Researcher: The target is a ThuA-like domain-containing protein, possibly just one domain of it: MERPEAESSPRRAVIATGTGRYADPWHPFPATSSRIADALRADGWDVTVDDDVDHALSSLDGFDLLVVNAGDPWREGATELGHRADPAADAGLRSAIARGIGLIAVHAALSSLRDHPAWREAIGGEWQPGVSWHPPIGDAKVRVVDGDHPVSGRMPHLDVFDERYSDLVVDDGARILAVHDVDGAEHAAVWVREAPTRAVVCSLGHDERSYDAPEHVALLQRAARWAARV

The starting nanobody, numbered sequentially rather than by an antibody scheme, is: EVQLVESGGGLVQAGGSLGLSCSASGLDVGYSVNGWYRQAPGKQREFVARILPDGSTDYADTVKGRFTISRDNAKNTVYLQMNSLKPEDTAVYYCSSVDSSWNEYWGQGTLVTVSS

Co-folded model of the target and the binder:
């Protein structure tokens, strides 16, 4: 008995890791990307960690999954270190989305890639300066509110040490999977999009301590499989 | 309320030196990304220097070796020491600060004129 060999190929992920213009002093992106890579490799992924975000976005051919773990504290226009999209990065991201790459936005990625309209459209939400906020970092209970989606289904709540992002912009087309409570109100913590491509947004992931929670690791692994259709 | 106030601008001859200060209130410069930008007449604003909370610094290539950014956390003040000034350094200099929630703040600017 013989089986087709073409159906069993390694799944490839790239983690675009914040350094340079995509770094900030509040998030240890290389360390948290190492934890994300560990989680995905443990689930059978071939993972590339790329600390040049513009290069990662311009080099997406052959990848099934893009994880963005990066900041973007710079807001102003053209400078030598500018906030304008690299044209090759913009074209690469748009092309990969058109062919159906899976996307995961991690924590600060809600405020990253703002010079990439394709990113903002795909993830269906953002951190809005002057509006979005969070209480001090601490113990956070993240409650699953959609028990039917493959990413969140039959998962328990998550107990993580993290920031609880609040008053995020979440577009009407987003499907909210999990929330956390802040000052008596529910705030979206995890959501998904299916158009233009599959995207999972996880507002968790401030530092390595968030990845000490087994349920956060499990959520990430499920997000990767769902987003990349595997 | 966050306020950034630049001072120290003025007229200086080419080859000279000038020190700028940025006094902050309503945020801690020790927990922010603080920078200097400049805008020459008819040009776009450009990056000059920044200092991170851990004390690390970055500079535009055009000013490396001539300009030094520093910070005094006790005075909540960021400095730009400008040495070996050239006429092309003539610009309005703005300090900036980005807090941990990605809010961006700007001063009103101080004019530096370098005469040949």
């Amino acid at each position: 008995m013989e089986r087709p060999e073409a159906e069993s190929s390694p799944r490839r992920a790239v983690i675009a890791t914040g350094t340079g213009r995509y770094a900030d002093p509040w998030h240890p992106f290389p360390a948290t990307s190492s934890r994300i890579a560990d989680a995905l490799r443990a689930d059978g992924w071939d993972v590339t960690v790329d600390d040049d975000v513009d290069h990662a976005l311009s080099s997406l051919d052959g990848f099934d999954l893009l994880v963005v773990n990066a900041g973007d504290p710079w807001r102003e226009g053209a400078t030598e270190l500018g906030h304008r999209a690299d044209p090759a990065a913009d074209a690469g991201l748009r092309s990969a989305i058109a062919r159906g790459i899976g996307l995961i936005a991690v924590h600060a990625a809600l405020s990253s890639l703002r010079d990439h309209p394709a990113w903002r459209e795909a993830i269906g939400g953002e951190w809005q300066p002057g509006v979005s906020w969070h209480p001090p970092i601490g113990d956070a209970k993240v409650r699953v509110v959609d028990g039917d989606h493959p990413v969140s289904g039959r998962m328990p709540h998550l107990d993580v040490f993290d920031e609880r992002y609040s008053d995020l912009v979440v577009d009407d087309g987003a499907r909210i999977l999990a929330v956390h409570d802040v000052d008596g109100a529910e705030h979206a913590a995890v959501w998904v999009r299916e158009a233009p491509t599959r995207a999972v947004v996880c507002s968790l992931g401030h530092d390595e301590r968030s990845y000490d929670a087994p349920e956060h690791v499990a959520l990430l692994q499920r997000a990767a499989r769902w987003a990349a259709r595997v | 309320e966050v306020q950034l106030v630049e001072s120290g601008g003025g007229l200086v001859q080419a080859g000279g030196s000038l020190g700028l200060s940025c006094s902050a209130s309503g945020l801690d410069v020790g927990y922010s990304v603080n920078g200097w930008y400049r805008q020459a007449p008819g040009k776009q604003r450009e990056f000059v220097a920044r200092i991170l909370p851990d004390g690390s610094t970055d500079y535009a290539d055009t000013v490396k070796g001539r300009f030094t950014i520093s910070r005094d956390n006790a005075k909540n003040t960021v400095y730009l020491q400008m040495n070996s000034l050239k006429p092309e350094d003539t610009a309005v200099y703005y300090c900036s600060s980005v807090d941990s929630s990605w809010n961006e703040y700007w001063g009103q600017g101080t004019l530096v004129t370098v005469s040949s």

Modeller: The structures and the effect of every sequence change come from computational prediction, not measurement.

Researcher: What does Y31S do? The binder's Y31, in CDR1, makes a backbone hydrogen bond to the target's W26.

Modeller: It underperforms in silico, and the nanobody has no reliable placement. Serine keeps the same backbone, so that bond alone doesn't explain the result. A large side chain may help shape the loop.

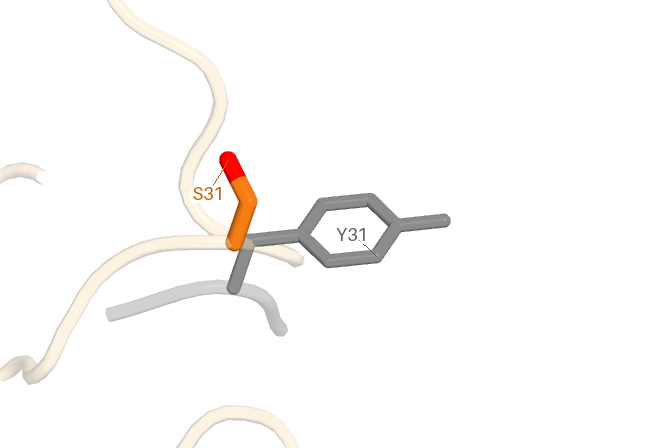
Y31S, with no target residue close enough to draw; in the close-ups, old side chains are gray, new ones orange and target residues blue. The close-ups each come from a single predicted structure, whose polar contacts are dashed; the text counts only contacts that most of the models share.

Researcher: What about S100V in CDR3, where the serine rests against the target's W26?

Modeller: That is predicted to be harmful, and the binding pose becomes uncertain. Valine is branched and nonpolar, and this spot may prefer a compact polar group.

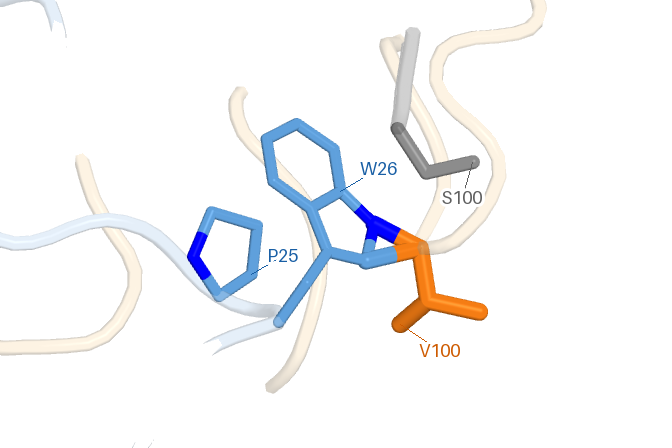
S100V beside target residues P25 and W26.

Researcher: Next is R50N with E104Y. R50 in CDR2 has no consistent target contact, and E104 in CDR3 grazes the target's R75 and E76.

Modeller: The pair comes out behind in the prediction, without a dependable pose. Both substitutions remove a charge, but I can't tell which is responsible. The starting sequence remains the working design.

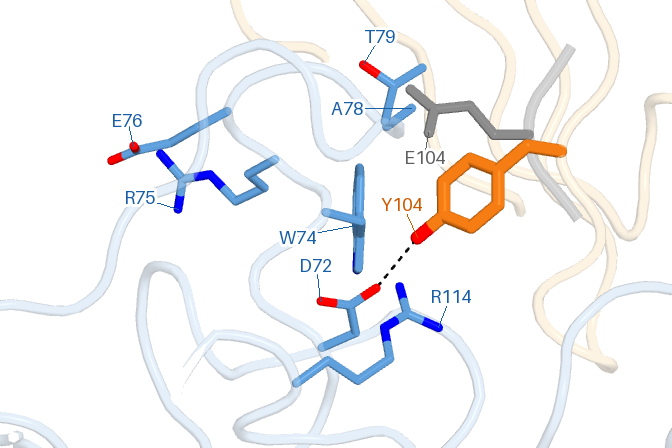
E104Y with target residues D72, W74, R75, E76, A78, T79 and R114.

Researcher: And Y31F, S32A and S101M together? Y31 and S101 make backbone hydrogen bonds to the target's W26 and W127 respectively, while S32 has no steady partner.

Modeller: This variant outperforms the start in silico and becomes the working design. Both bonds persist, A32 brushes W26, and M101 now lies against the target's W127, W133 and H134. Flexible, nonpolar methionine suits such an aromatic pocket, which may explain the gain, though no substitution is tested alone.

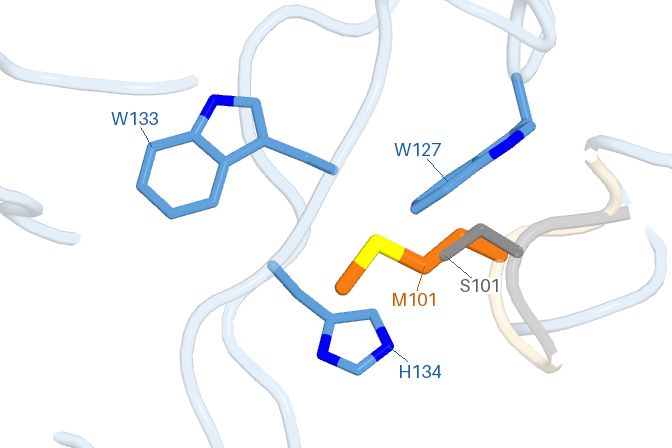
S101M among target residues W127, W133 and H134.

Researcher: The binder's P53 in CDR2 sits against the target's P25. How does P53M fare?

Modeller: It is a poorer predicted binder. Methionine still reaches P25, so the contacts don't account for the loss. Proline's ring restricts the backbone and may hold CDR2 in a useful shape.

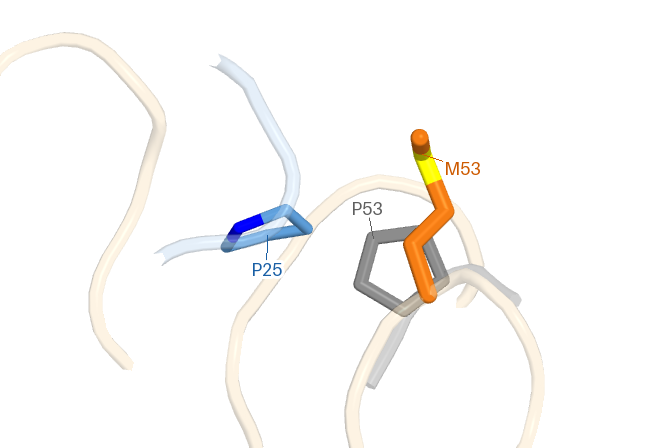
P53M next to target residue P25.

Researcher: What about P53D with S100Y? The old residues touch the target's P25 and W26 respectively.

Modeller: That comes out far behind in the prediction, with no trustworthy pose. Aspartate puts a charge by a nonpolar ring, and tyrosine may crowd W26. Either could contribute, since both positions have already suffered from single substitutions.

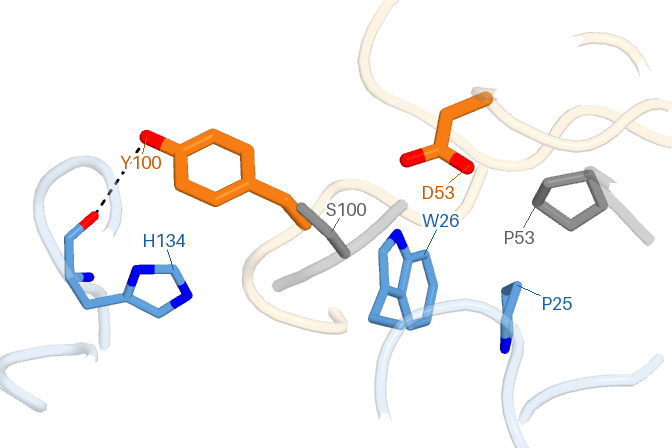
S100Y and P53D with target residues P25, W26 and H134.

Researcher: And S100D alone, replacing that same serine against the target's W26?

Modeller: It is predicted to be neutral, so the working design keeps serine. Aspartate maintains the W26 contact. Set beside valine, this suggests that a short polar side chain fits here, even a charged one.

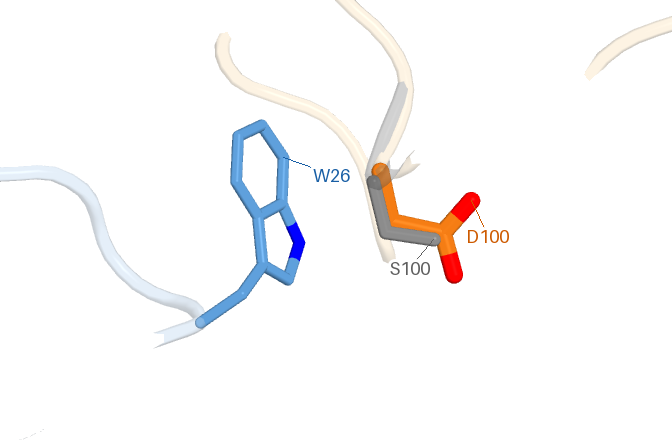
S100D against target residue W26.

Researcher: Next come F31L, R50W and V98T. F31 has the backbone bond to the target's W26, R50 has no regular contact, and V98 in CDR3 skims the target's W26 and R75.

Modeller: The combination is predicted to be strongly deleterious, and the complex is no longer well defined. It shrinks residue 31, swaps a charge for a bulky ring and makes residue 98 more polar. Those effects can't be separated.

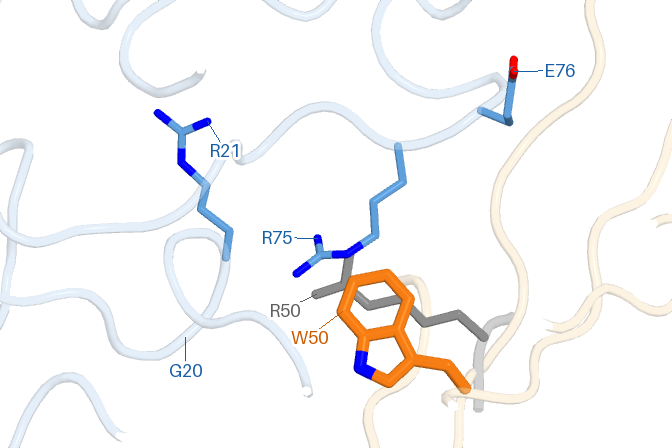
R50W with target residues G20, R21, R75 and E76.

Researcher: What happens with F31G and D99Y? F31 bonds through its backbone to the target's W26, which D99 in CDR3 only just reaches.

Modeller: The variant underperforms badly in silico, leaving its placement unresolved. Glycine may loosen CDR1, or tyrosine may disturb CDR3. A residue with little target contact can still support its own loop.

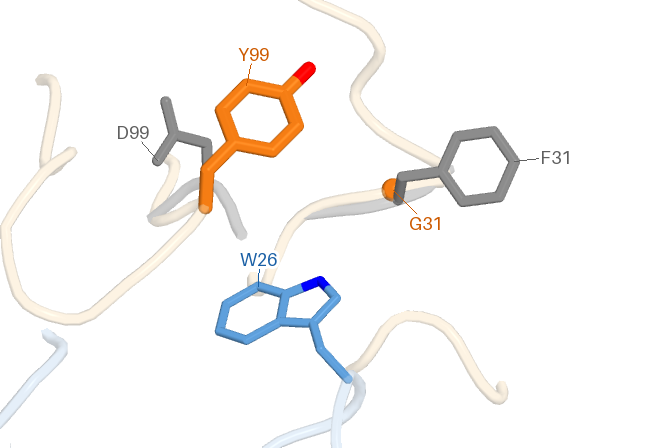
D99Y and F31G near target residue W26, with the variant laid onto the earlier design's pose.

Researcher: How about W102Y? This CDR3 tryptophan lies against the target's H27, R75, A108, S111, W127 and Y165.

Modeller: It is a better predicted binder and becomes the working design. Y102 hydrogen-bonds to the target's D24 and nestles against D24, W26, G71, D72, P73 and S111. The smaller ring apparently settles differently, and its hydroxyl is well suited to a site offering an aspartate.

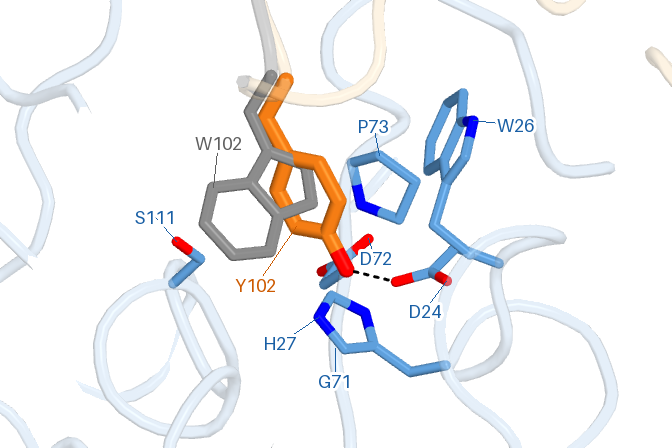
W102Y with target residues D24, W26, H27, G71, D72, P73 and S111.

Researcher: Now F31Y, P53Y and D99S. In the working design, F31 and D99 lightly touch the target's W26, and P53 meets its P25.

Modeller: Together they are predicted to be very harmful, and no clear pose emerges. Tyrosine at 31 is compatible with the starting pose, so I suspect the loss of P53 or D99 more, without being able to choose between them.

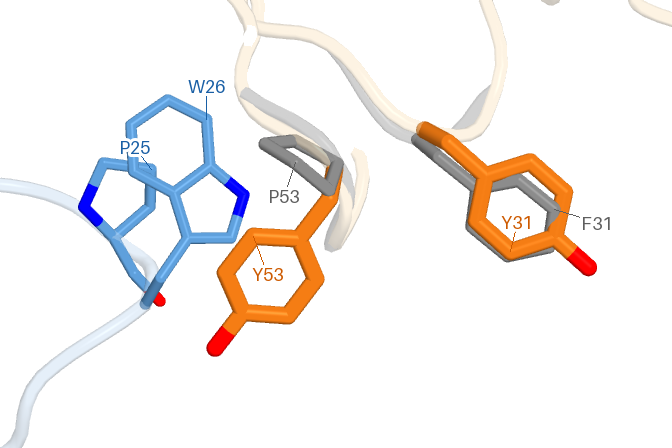
P53Y and F31Y by target residues P25 and W26, with the variant laid onto the earlier design's pose.

Researcher: What about F31G with Y102F? F31 grazes the target's W26, and Y102 has the hydrogen bond to D24 and the packing around it.

Modeller: This is a much poorer predicted binder. G31 makes a backbone bond to W26, and F102 still touches W26, P73 and S111, but its contacts with D24, G71 and D72 are gone. The missing hydroxyl is a plausible cause, although glycine may share the blame.

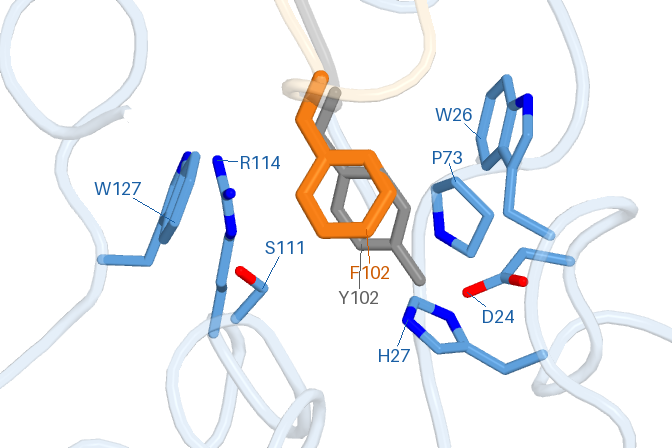
Y102F with target residues D24, W26, H27, P73, S111, R114 and W127.

Researcher: Next are V33I and E104F. V33 in CDR1 contacts the target's P25, W26 and W74, and E104 now leans on its R75 and E76.

Modeller: The pair comes out ahead in the prediction and is carried forward as the working design. I33 keeps valine's partners and adds the target's P73, while F104 rests on E76. The binder's Y102 also gains a hydrogen bond to the backbone of the target's D72. Isoleucine may fill the nonpolar patch better, and phenylalanine removes a negative charge beside E76, but neither can take sole credit.

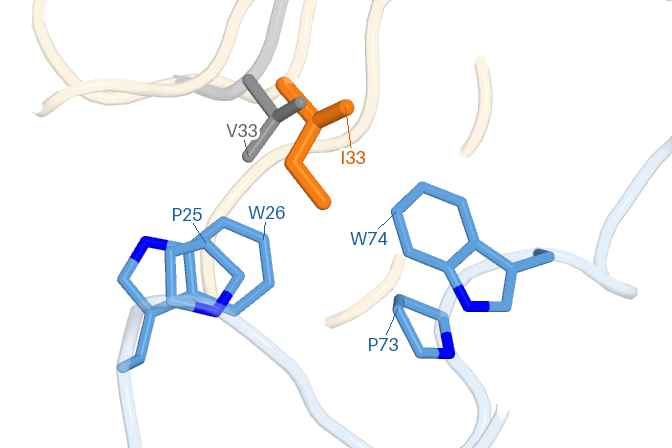
V33I with target residues P25, W26, P73 and W74.

Researcher: And V98L with D99I? Both old residues are at the edge of the target's W26, and V98 also brushes P73.

Modeller: That variant falls far behind in the prediction and lacks a credible pose. Such slight contacts explain little. The extra nonpolar bulk, or the loss of aspartate, may alter how CDR3 presents the residues that follow.

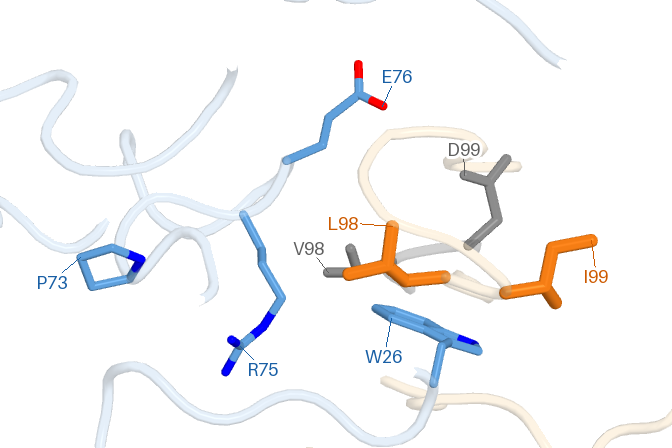
V98L and D99I with target residues W26, P73, R75 and E76.

Researcher: What do P53G, V98W and N103I do? P53 touches the target's P25, V98 skims W26 and P73, and N103 in CDR3 hydrogen-bonds to the backbone of the target's G130.

Modeller: They are predicted to be highly deleterious, with the docking left uncertain. Glycine frees a constrained backbone, tryptophan needs much more room, and isoleucine's side chain cannot hydrogen-bond. Any of these could matter.

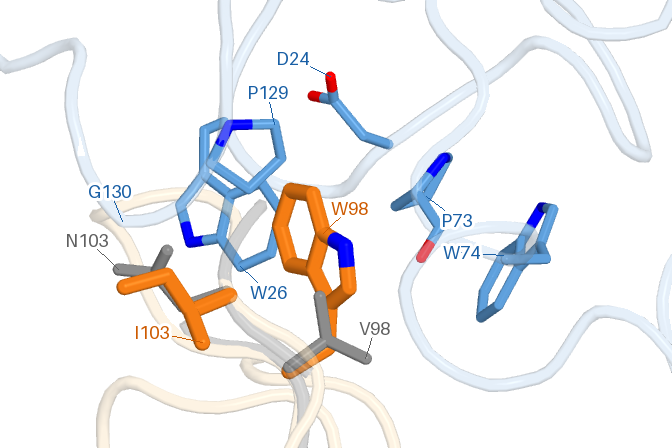
V98W and N103I with target residues D24, W26, P73, W74, P129 and G130, with the variant laid onto the earlier design's pose.

Researcher: How about Y102F with F104S? Y102 hydrogen-bonds to the target's D24 and the D72 backbone, and F104 lies on its E76.

Modeller: It underperforms by a wide margin in silico. F102 touches the target's W26, S111 and W127 but makes neither hydrogen bond, and S104 hardly reaches E76. Both variants carrying Y102F lose heavily, which points to the hydroxyl, though each includes another substitution.

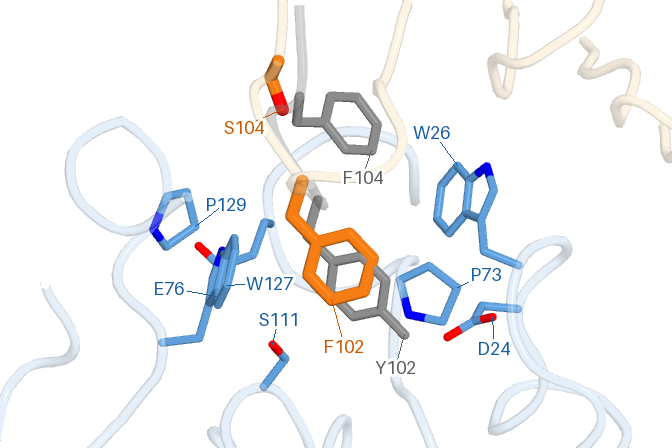
Y102F and F104S with target residues D24, W26, P73, E76, S111, W127 and P129.

Researcher: And F31R? Here F31 makes its backbone hydrogen bond to the target's W26.

Modeller: That is predicted to be harmless but no improvement, so phenylalanine stays. R31 keeps the bond. Since arginine is tolerated and serine is not, size may count for more than an aromatic ring here.

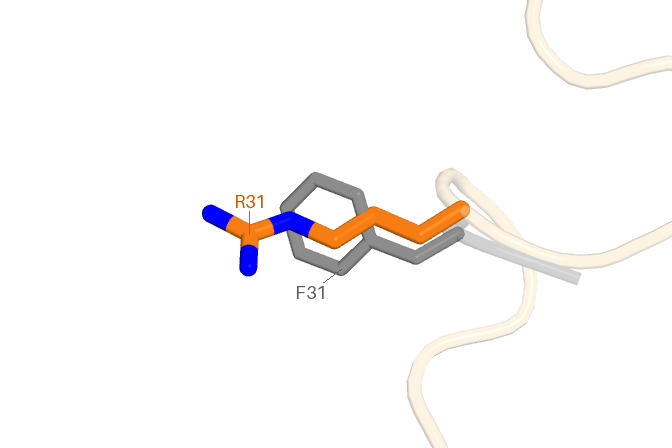
F31R, with no target residue near enough to be drawn.

Researcher: Which design is best overall?

Modeller: The one carrying Y31F, S32A, V33I, S101M, W102Y and E104F. It is a far better predicted binder than the start, though its modelled interface is only moderately confident: EVQLVESGGGLVQAGGSLGLSCSASGLDVGFAINGWYRQAPGKQREFVARILPDGSTDYADTVKGRFTISRDNAKNTVYLQMNSLKPEDTAVYYCSSVDSMYNFYWGQGTLVTVSS

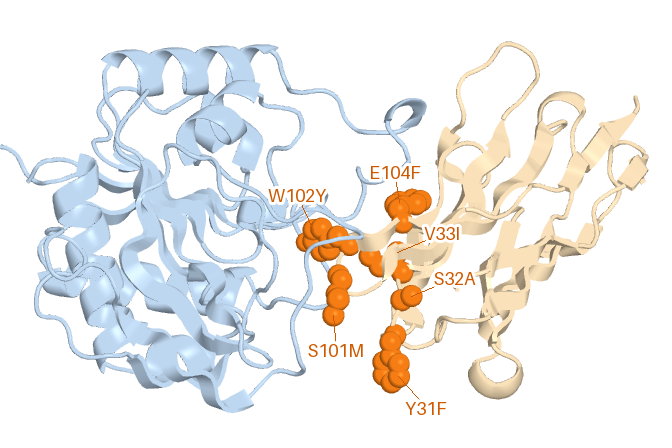
The whole final complex, with the target pale blue, the binder pale orange and side chains that differ from the start as orange spheres.

Researcher: What does this target want from a binder?

Modeller: The predictions favor a nonpolar fit around the target's P25, W26, P73 and W74, anchored by hydrogen bonds from CDR3. The clearest gain is tyrosine at binder position 102, which bonds to the target's D24 and the D72 backbone. Methionine at 101 against the target's W127, W133 and H134, isoleucine at 33 on the nonpolar patch and phenylalanine at 104 by E76 also appear favorable, though each arrives with other substitutions.

They also favor proline at binder position 53, a short polar residue at 100 and a large side chain at 31. The binder's N103 supplies the bond to the target's G130. In the final model, its R50 meets the target's W74, and framework residues Y37 and R45 contact L81.

The things to avoid are losing the hydroxyl at 102, replacing P53, a very small residue at 31 and nonpolar bulk at 100. The binder's R50, V98 and D99 are also best kept, since every variant altering them comes out behind in the prediction, although none changes one of them alone.